# Fitting a minibinder to a Shewanella DUF3019 protein

A surface that mixes oily and polar groups asks two things of a binder. It must cover the hydrocarbon side chains, and it must find new partners for any polar groups that it cuts off from water. This site on a DUF3019 domain-containing protein from Shewanella poses that problem: its strands display isoleucine and valine among histidines, while neighboring loops offer charged side chains and exposed backbone.

The target sequence: MALHGEALAADKPRLARLKLTPEQCITQTKAQSCDMQITLQWQLVHEELICIISDYGARQHWCNDSPEVDRLTLQIETHKDIHFVMISQATHKTLAKAQLTVSSVAAPQVRRRYRNPWSVF

The starting binder, 67 residues long: QARRRAHLRYWRWNPNNPPSSPAERRRQRRADKRFARRLLRQPGADVPVIERWLARVEREEREARAA

All structures and changes in binding described here were predicted, not measured.

At the start, the binder's second and third helices laid Phe35, Leu39, Val49, Ile50 and Trp53 against the target's strands. Nearby, binder Asp46 and Arg52 formed salt bridges with target Lys97 and Asp55, respectively. Each step made a pair of swaps in the parent sequence, meaning the best design up to that point.

Step 1. Basically, V49T+R52N pushed predicted binding downward. In the binder's third helix, Val49 had rested on target His83 and Val85, while Arg52 had paired with target Asp55 and hydrogen-bonded to His83. Threonine put a hydroxyl where a methyl had been, and asparagine lacked arginine's charge and reach. Either could have hurt, but the variant could not be placed reliably on the target. The parent sequence stayed.

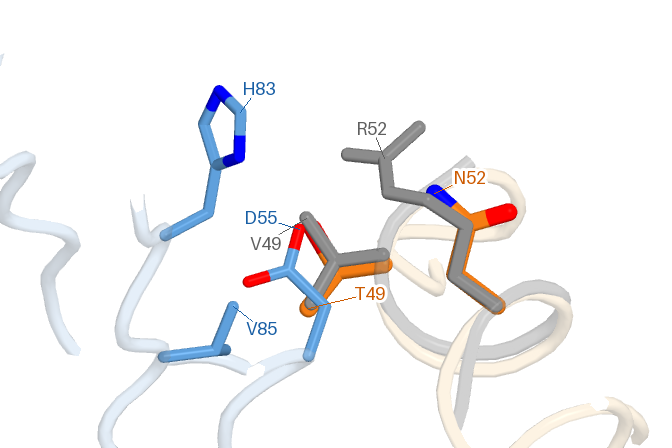
V49T+R52N beside target Asp55, His83 and Val85, with old side chains in gray, new ones in orange and target residues in blue. Throughout, dashed lines are the polar contacts of just the one model drawn; the text follows the consensus of the predictions, so the two can differ.

Step 2. The L39Q+Q42D variant, modelled with the target, was seemingly a weaker binder and was dropped. Binder Leu39, in the second helix, had nestled against target Ile53, Ile87 and His92, and Gln42 in the following loop had leaned on that same histidine. No dependable binding arrangement emerged for the variant. A polar amide plausibly made a poor neighbor for the isoleucines, though the new charge at position 42 may also have mattered.

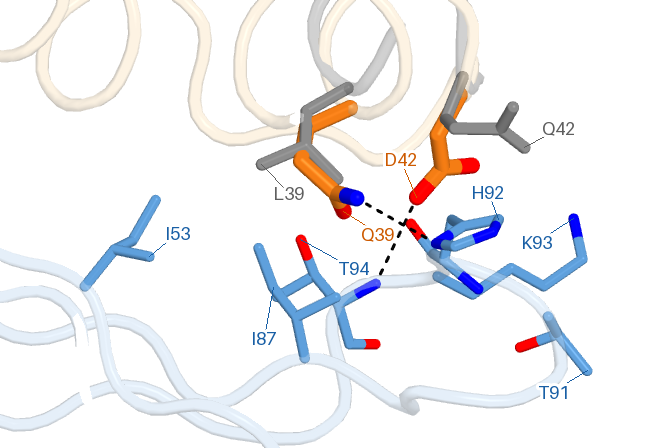
L39Q+Q42D near target Ile53, Ile87 and the loop from Thr91 to Thr94.

Step 3. Scoring R12N+G44D suggested better predicted binding, and both loop swaps were kept. Binder Arg12 had only grazed target Trp62, whereas Asn12 settled against His61 and Trp62. Binder Gly44 had hardly met target Thr94, but Asp44 lay against Lys93 and made hydrogen bonds with Thr94 that involved the backbone. Both loops appeared better seated, although the binder also shifted, and neither swap could take sole credit.

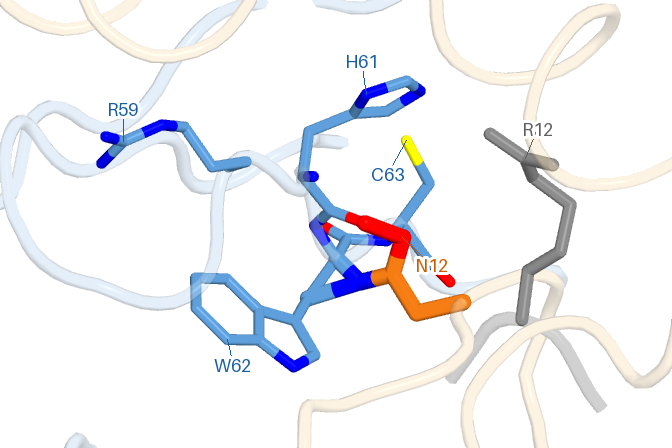
R12N with target Arg59, His61, Trp62 and Cys63.

Step 4. In the R38L+L39S variant, the computed bond with the target was far weaker than in the parent sequence, which was retained. Binder Arg38 had lain against target His92, next to Leu39 on its isoleucine patch. The variant's placement was too uncertain to reveal new contacts. Small, polar serine probably left that patch poorly covered, which would fit step 2, but the swap at position 38 could have contributed.

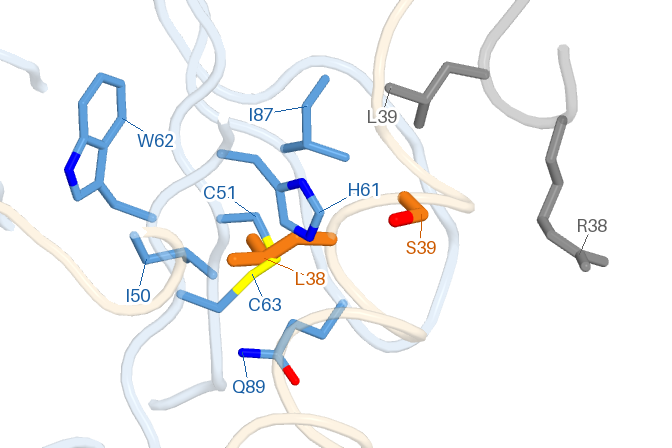
R38L+L39S laid onto the earlier design's pose, with target residues including Cys51, His61, Ile87 and Gln89.

Step 5. R38V+R56N, compared with the parent sequence, was predicted to enhance affinity greatly, and both swaps were carried forward. Binder Val38 kept the contact with target His92, so that contact did not require a long, charged side chain. In the third helix, Arg56 had merely brushed target Gly57. Asn56 fitted against target Gly57 and Ala58 and hydrogen-bonded to the backbone of Asp55 and Gly57. A short amide suits exposed backbone, making this a likely explanation, though it was not tested apart from Val38.

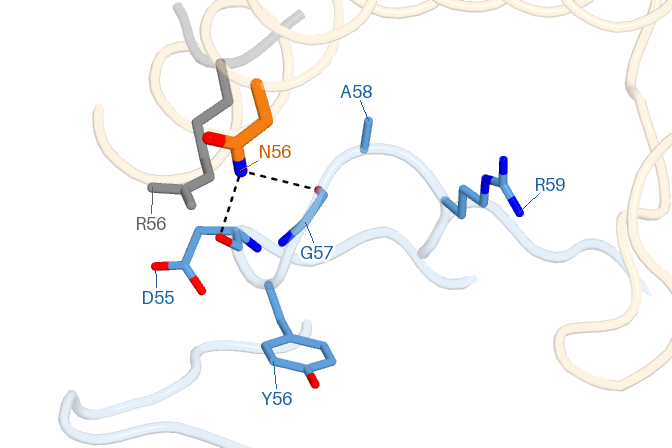
R56N beside the target loop from Asp55 to Arg59.

Step 6. In this model, N12T+F35N appeared to leave the binder no better or worse at binding, so the parent sequence stood. Binder Asn12, by now hydrogen-bonded to the backbone of target Cys63, gave way to a threonine that scarcely reached His61. Binder Phe35 had touched target Cys51, while Asn35 found no lasting partner. Elsewhere, binder Asp44 gained contact with target Thr94, and binder Leu39 lost target Ile53. The contacts did not explain why these losses cost so little.

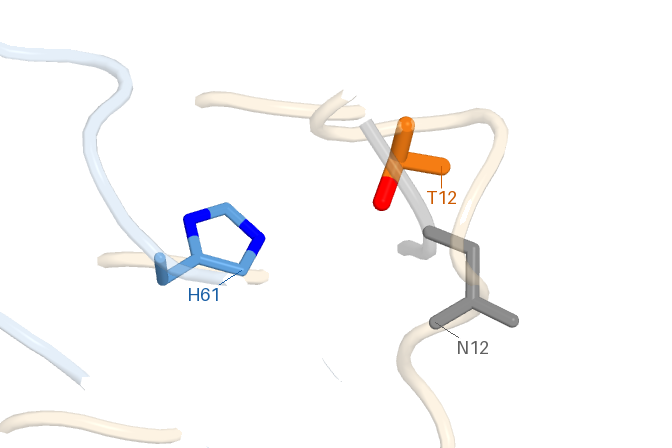
N12T near target His61, with the old binder laid onto the new pose.

Step 7. W11F+D46E basically moved predicted binding nowhere and was not adopted. Either ring at binder loop position 11 only skimmed the target around His61 and Cys63. Binder Glu46 reproduced aspartate's contact with target Val85 and its salt bridge to Lys97, while binder Val49 picked up target Asp55. The negative charge at position 46 seemed to work at either length.

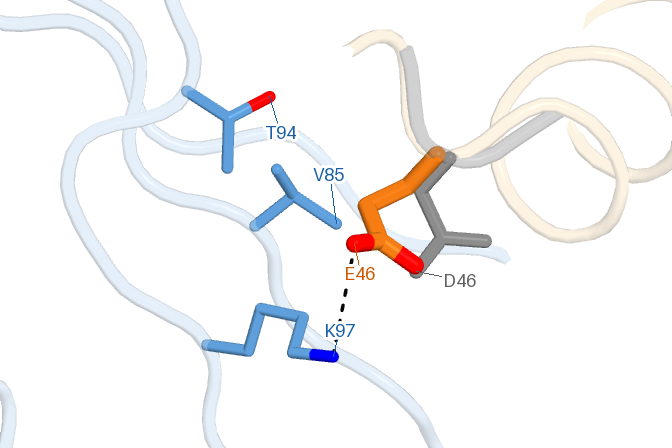
D46E with target Val85, Thr94 and Lys97.

Step 8. Modelled in the complex, the L39H+W53Y variant was seemingly a far weaker binder and was discarded. Binder Leu39 and Trp53 had both covered target Ile53, and neither replacement did. His39 sat against target Ile87, Gln89 and His92, while Tyr53 lay along target Arg59, Gln60 and His61, hydrogen-bonding to the last. The binder shifted, and its Asp46 lost target Val85. Binder Phe35 moved onto Ile53, but apparently could not replace the original nonpolar fit.

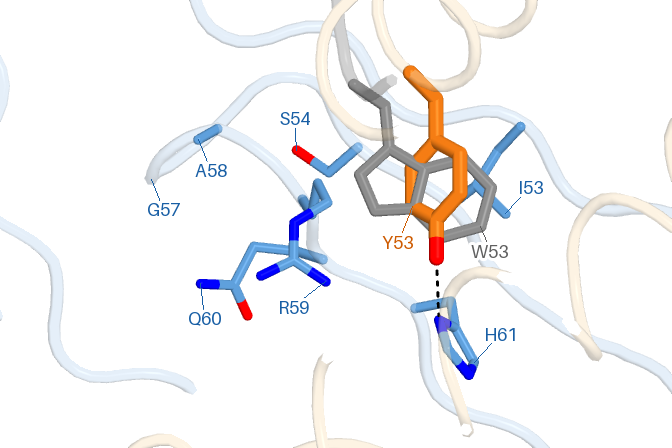
W53Y with target Ile53, Ser54 and the stretch from Gly57 to His61.

Step 9. Scoring W13F+F35L suggested essentially unchanged predicted binding, and the parent sequence remained. Binder loop residue Trp13 had rested on target Arg59, whereas Phe13 made only glancing contact with His61 and Trp62. Binder Leu35 gave up phenylalanine's contact with target Cys51 and hovered by Ile53, Ile87 and His92. Neither original ring seemed essential.

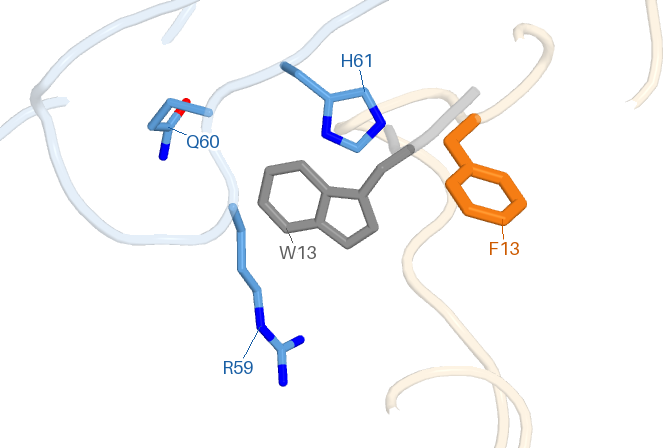
W13F near target Arg59, Gln60 and His61.

Step 10. In the N14Y+V57E variant, the modelled bond with the target was weaker than in the parent sequence, so neither swap was kept. Binder loop position 14 made little contact before or after. In the third helix, Glu57 traded valine's contact with target Ala58 for a salt bridge to Arg59. The binder shifted, and its Trp11 gained target Trp62. These contacts gave no clear reason for the decline, although an exposed salt bridge often barely repays the cost of displacing water.

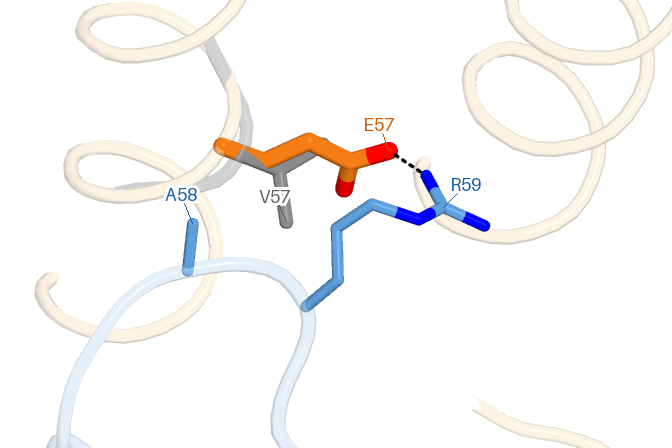
V57E beside target Ala58 and Arg59.

Step 11. W11Y+W53F was predicted to preserve the affinity of the parent sequence, which stayed in place. Binder Tyr11 remained at the fringe of the interface. Binder Phe53 kept target His61 but exchanged Ile53 for Gln60, while binder Phe35 took up contact with Ile53. With Leu39 still present, unlike in step 8, the binder seemed able to accommodate a smaller ring at position 53.

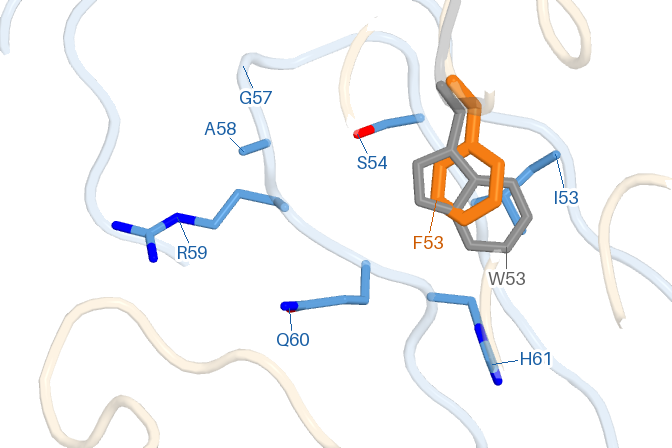
W53F among target residues including Ile53, Gln60 and His61.

Step 12. In this model, V49K+N56S appeared to leave the binder much worse at binding, and it was rejected. Binder Val49 had fitted against target Ser54, His83 and Val85, where a long, charged lysine would probably be awkward. Serine at binder position 56 may have been too short to keep asparagine's hydrogen bonds to the target backbone. Both ideas rested on the old contacts, since the variant yielded no trustworthy complex.

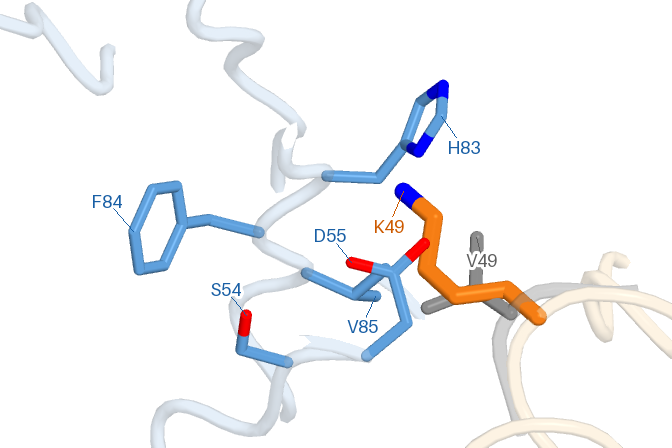
V49K laid onto the earlier design's pose, with target Ser54, Asp55, His83, Phe84 and Val85.

Step 13. Basically, W13N+F35Y pushed predicted binding upward, and the variant became the parent sequence. Binder Asn13 kept target Arg59, binder Tyr35 kept target Cys51, and both added contact with target His61. Binder Trp11 and Trp53 also gained target Trp62 and Ala58, respectively. A smaller loop residue and a slightly longer aromatic side chain may together have allowed a closer fit around the histidine.

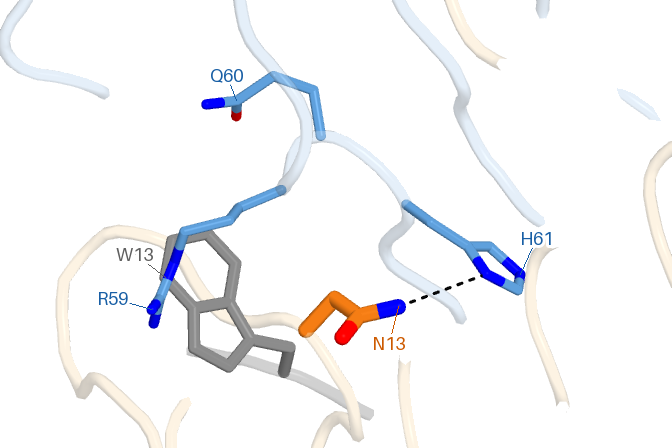
W13N with target Arg59, Gln60 and His61.

Step 14. Scoring D46A+R52L suggested poorer predicted binding, so the swaps were set aside. Binder Ala46 still touched target Val85, and binder Leu52 still touched target Asp55, but the salt bridges to Lys97 and Asp55 were gone. A new contact between binder Val49 and target Ser54 did not compensate. Charge pairing probably mattered here, in line with steps 1 and 7, though the bridges were not tested separately.

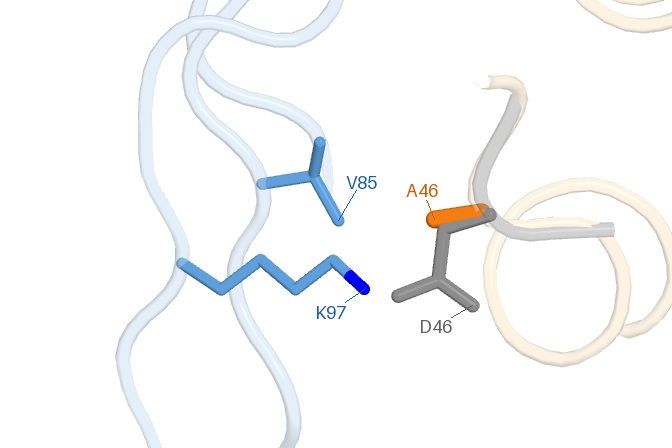
D46A beside target Val85 and Lys97.

Step 15. In the D44G+W53F variant, the computed bond was weaker than in the parent sequence, which again stood. Returning binder position 44 to glycine removed its hydrogen bonds with target Thr94 and its contact with Lys93. Binder Phe53 still covered target Ile53 and His61 but lacked the hydrogen bond that Trp53 had by now formed to the Ala58 backbone. Binder Arg25 lost its bond to that backbone too, along with a like-charge approach to target Arg59, and binder Trp11 lost target Trp62. Step 11 hinted that glycine was the costlier swap, but Trp53 had since taken on more.

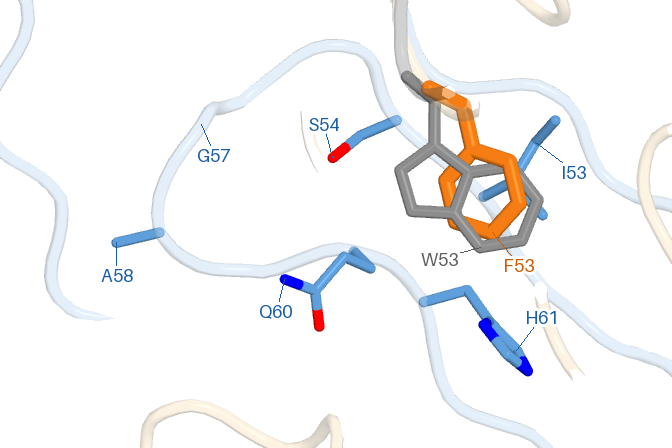
W53F with target residues including Ile53, Ala58, Gln60 and His61.

Step 16. W11Y+N13W, compared with the parent sequence, was predicted to preserve affinity and was not taken up. Binder Trp11 had lain along target Trp62, Cys63 and Asn64, whereas Tyr11 held no consistent contact. Binder Trp13 reached target Cys63 in place of asparagine's contacts with Arg59 and His61. One tryptophan may have partly stood in for the other.

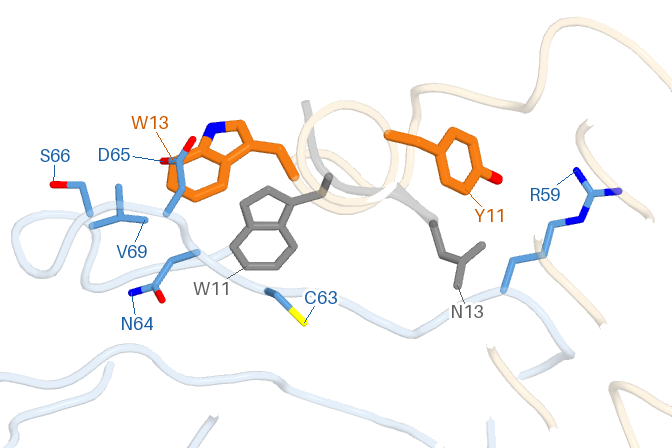
W11Y+N13W near target Arg59, Cys63, Asn64 and Asp65, with the old binder laid onto the new pose.

The best design overall came from step 13 and carried R12N+W13N+F35Y+R38V+G44D+R56N. It was predicted to bind far better than the starting design, and its interface was modelled with confidence.

Its sequence: QARRRAHLRYWNNNPNNPPSSPAERRRQRRADKRYARVLLRQPDADVPVIERWLANVEREEREARAA

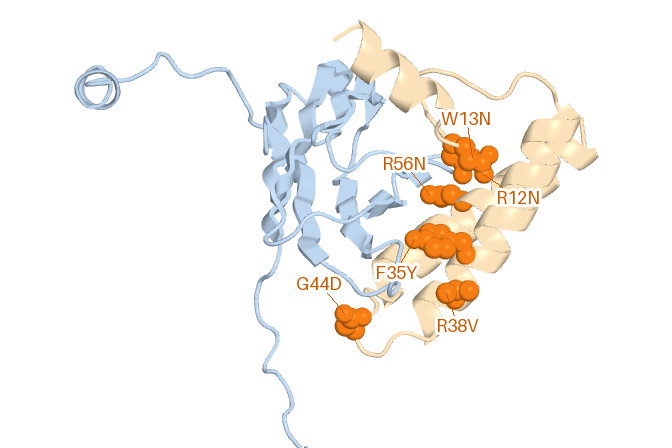
The whole final complex, with the target in pale blue, the binder in pale orange and side chains that differ from the start as orange spheres.

For this target, the predictions favored a nonpolar center: binder Leu39 on target Ile87, binder Val49 on target His83 and Val85, and binder Ile50 and Trp53 over target Ile53. Around it, they favored an acid at binder position 46 facing target Lys97 and arginine at 52 facing target Asp55. Short polar side chains suited the target's loop backbone, with binder Asp44 at target Thr94 and binder Asn56 at target Asp55 and Gly57. Valine sufficed at binder position 38. Positions 11 to 13 and 35 were more forgiving, although the best combination included Asn12, Asn13 and Tyr35.

Because swaps came in pairs, the lessons for single positions remained inferences. The predictions argued against polar or charged replacements at binder positions 39 and 49, against removing both salt bridges, and against trimming positions 44 and 56 until they could no longer reach the target's backbone.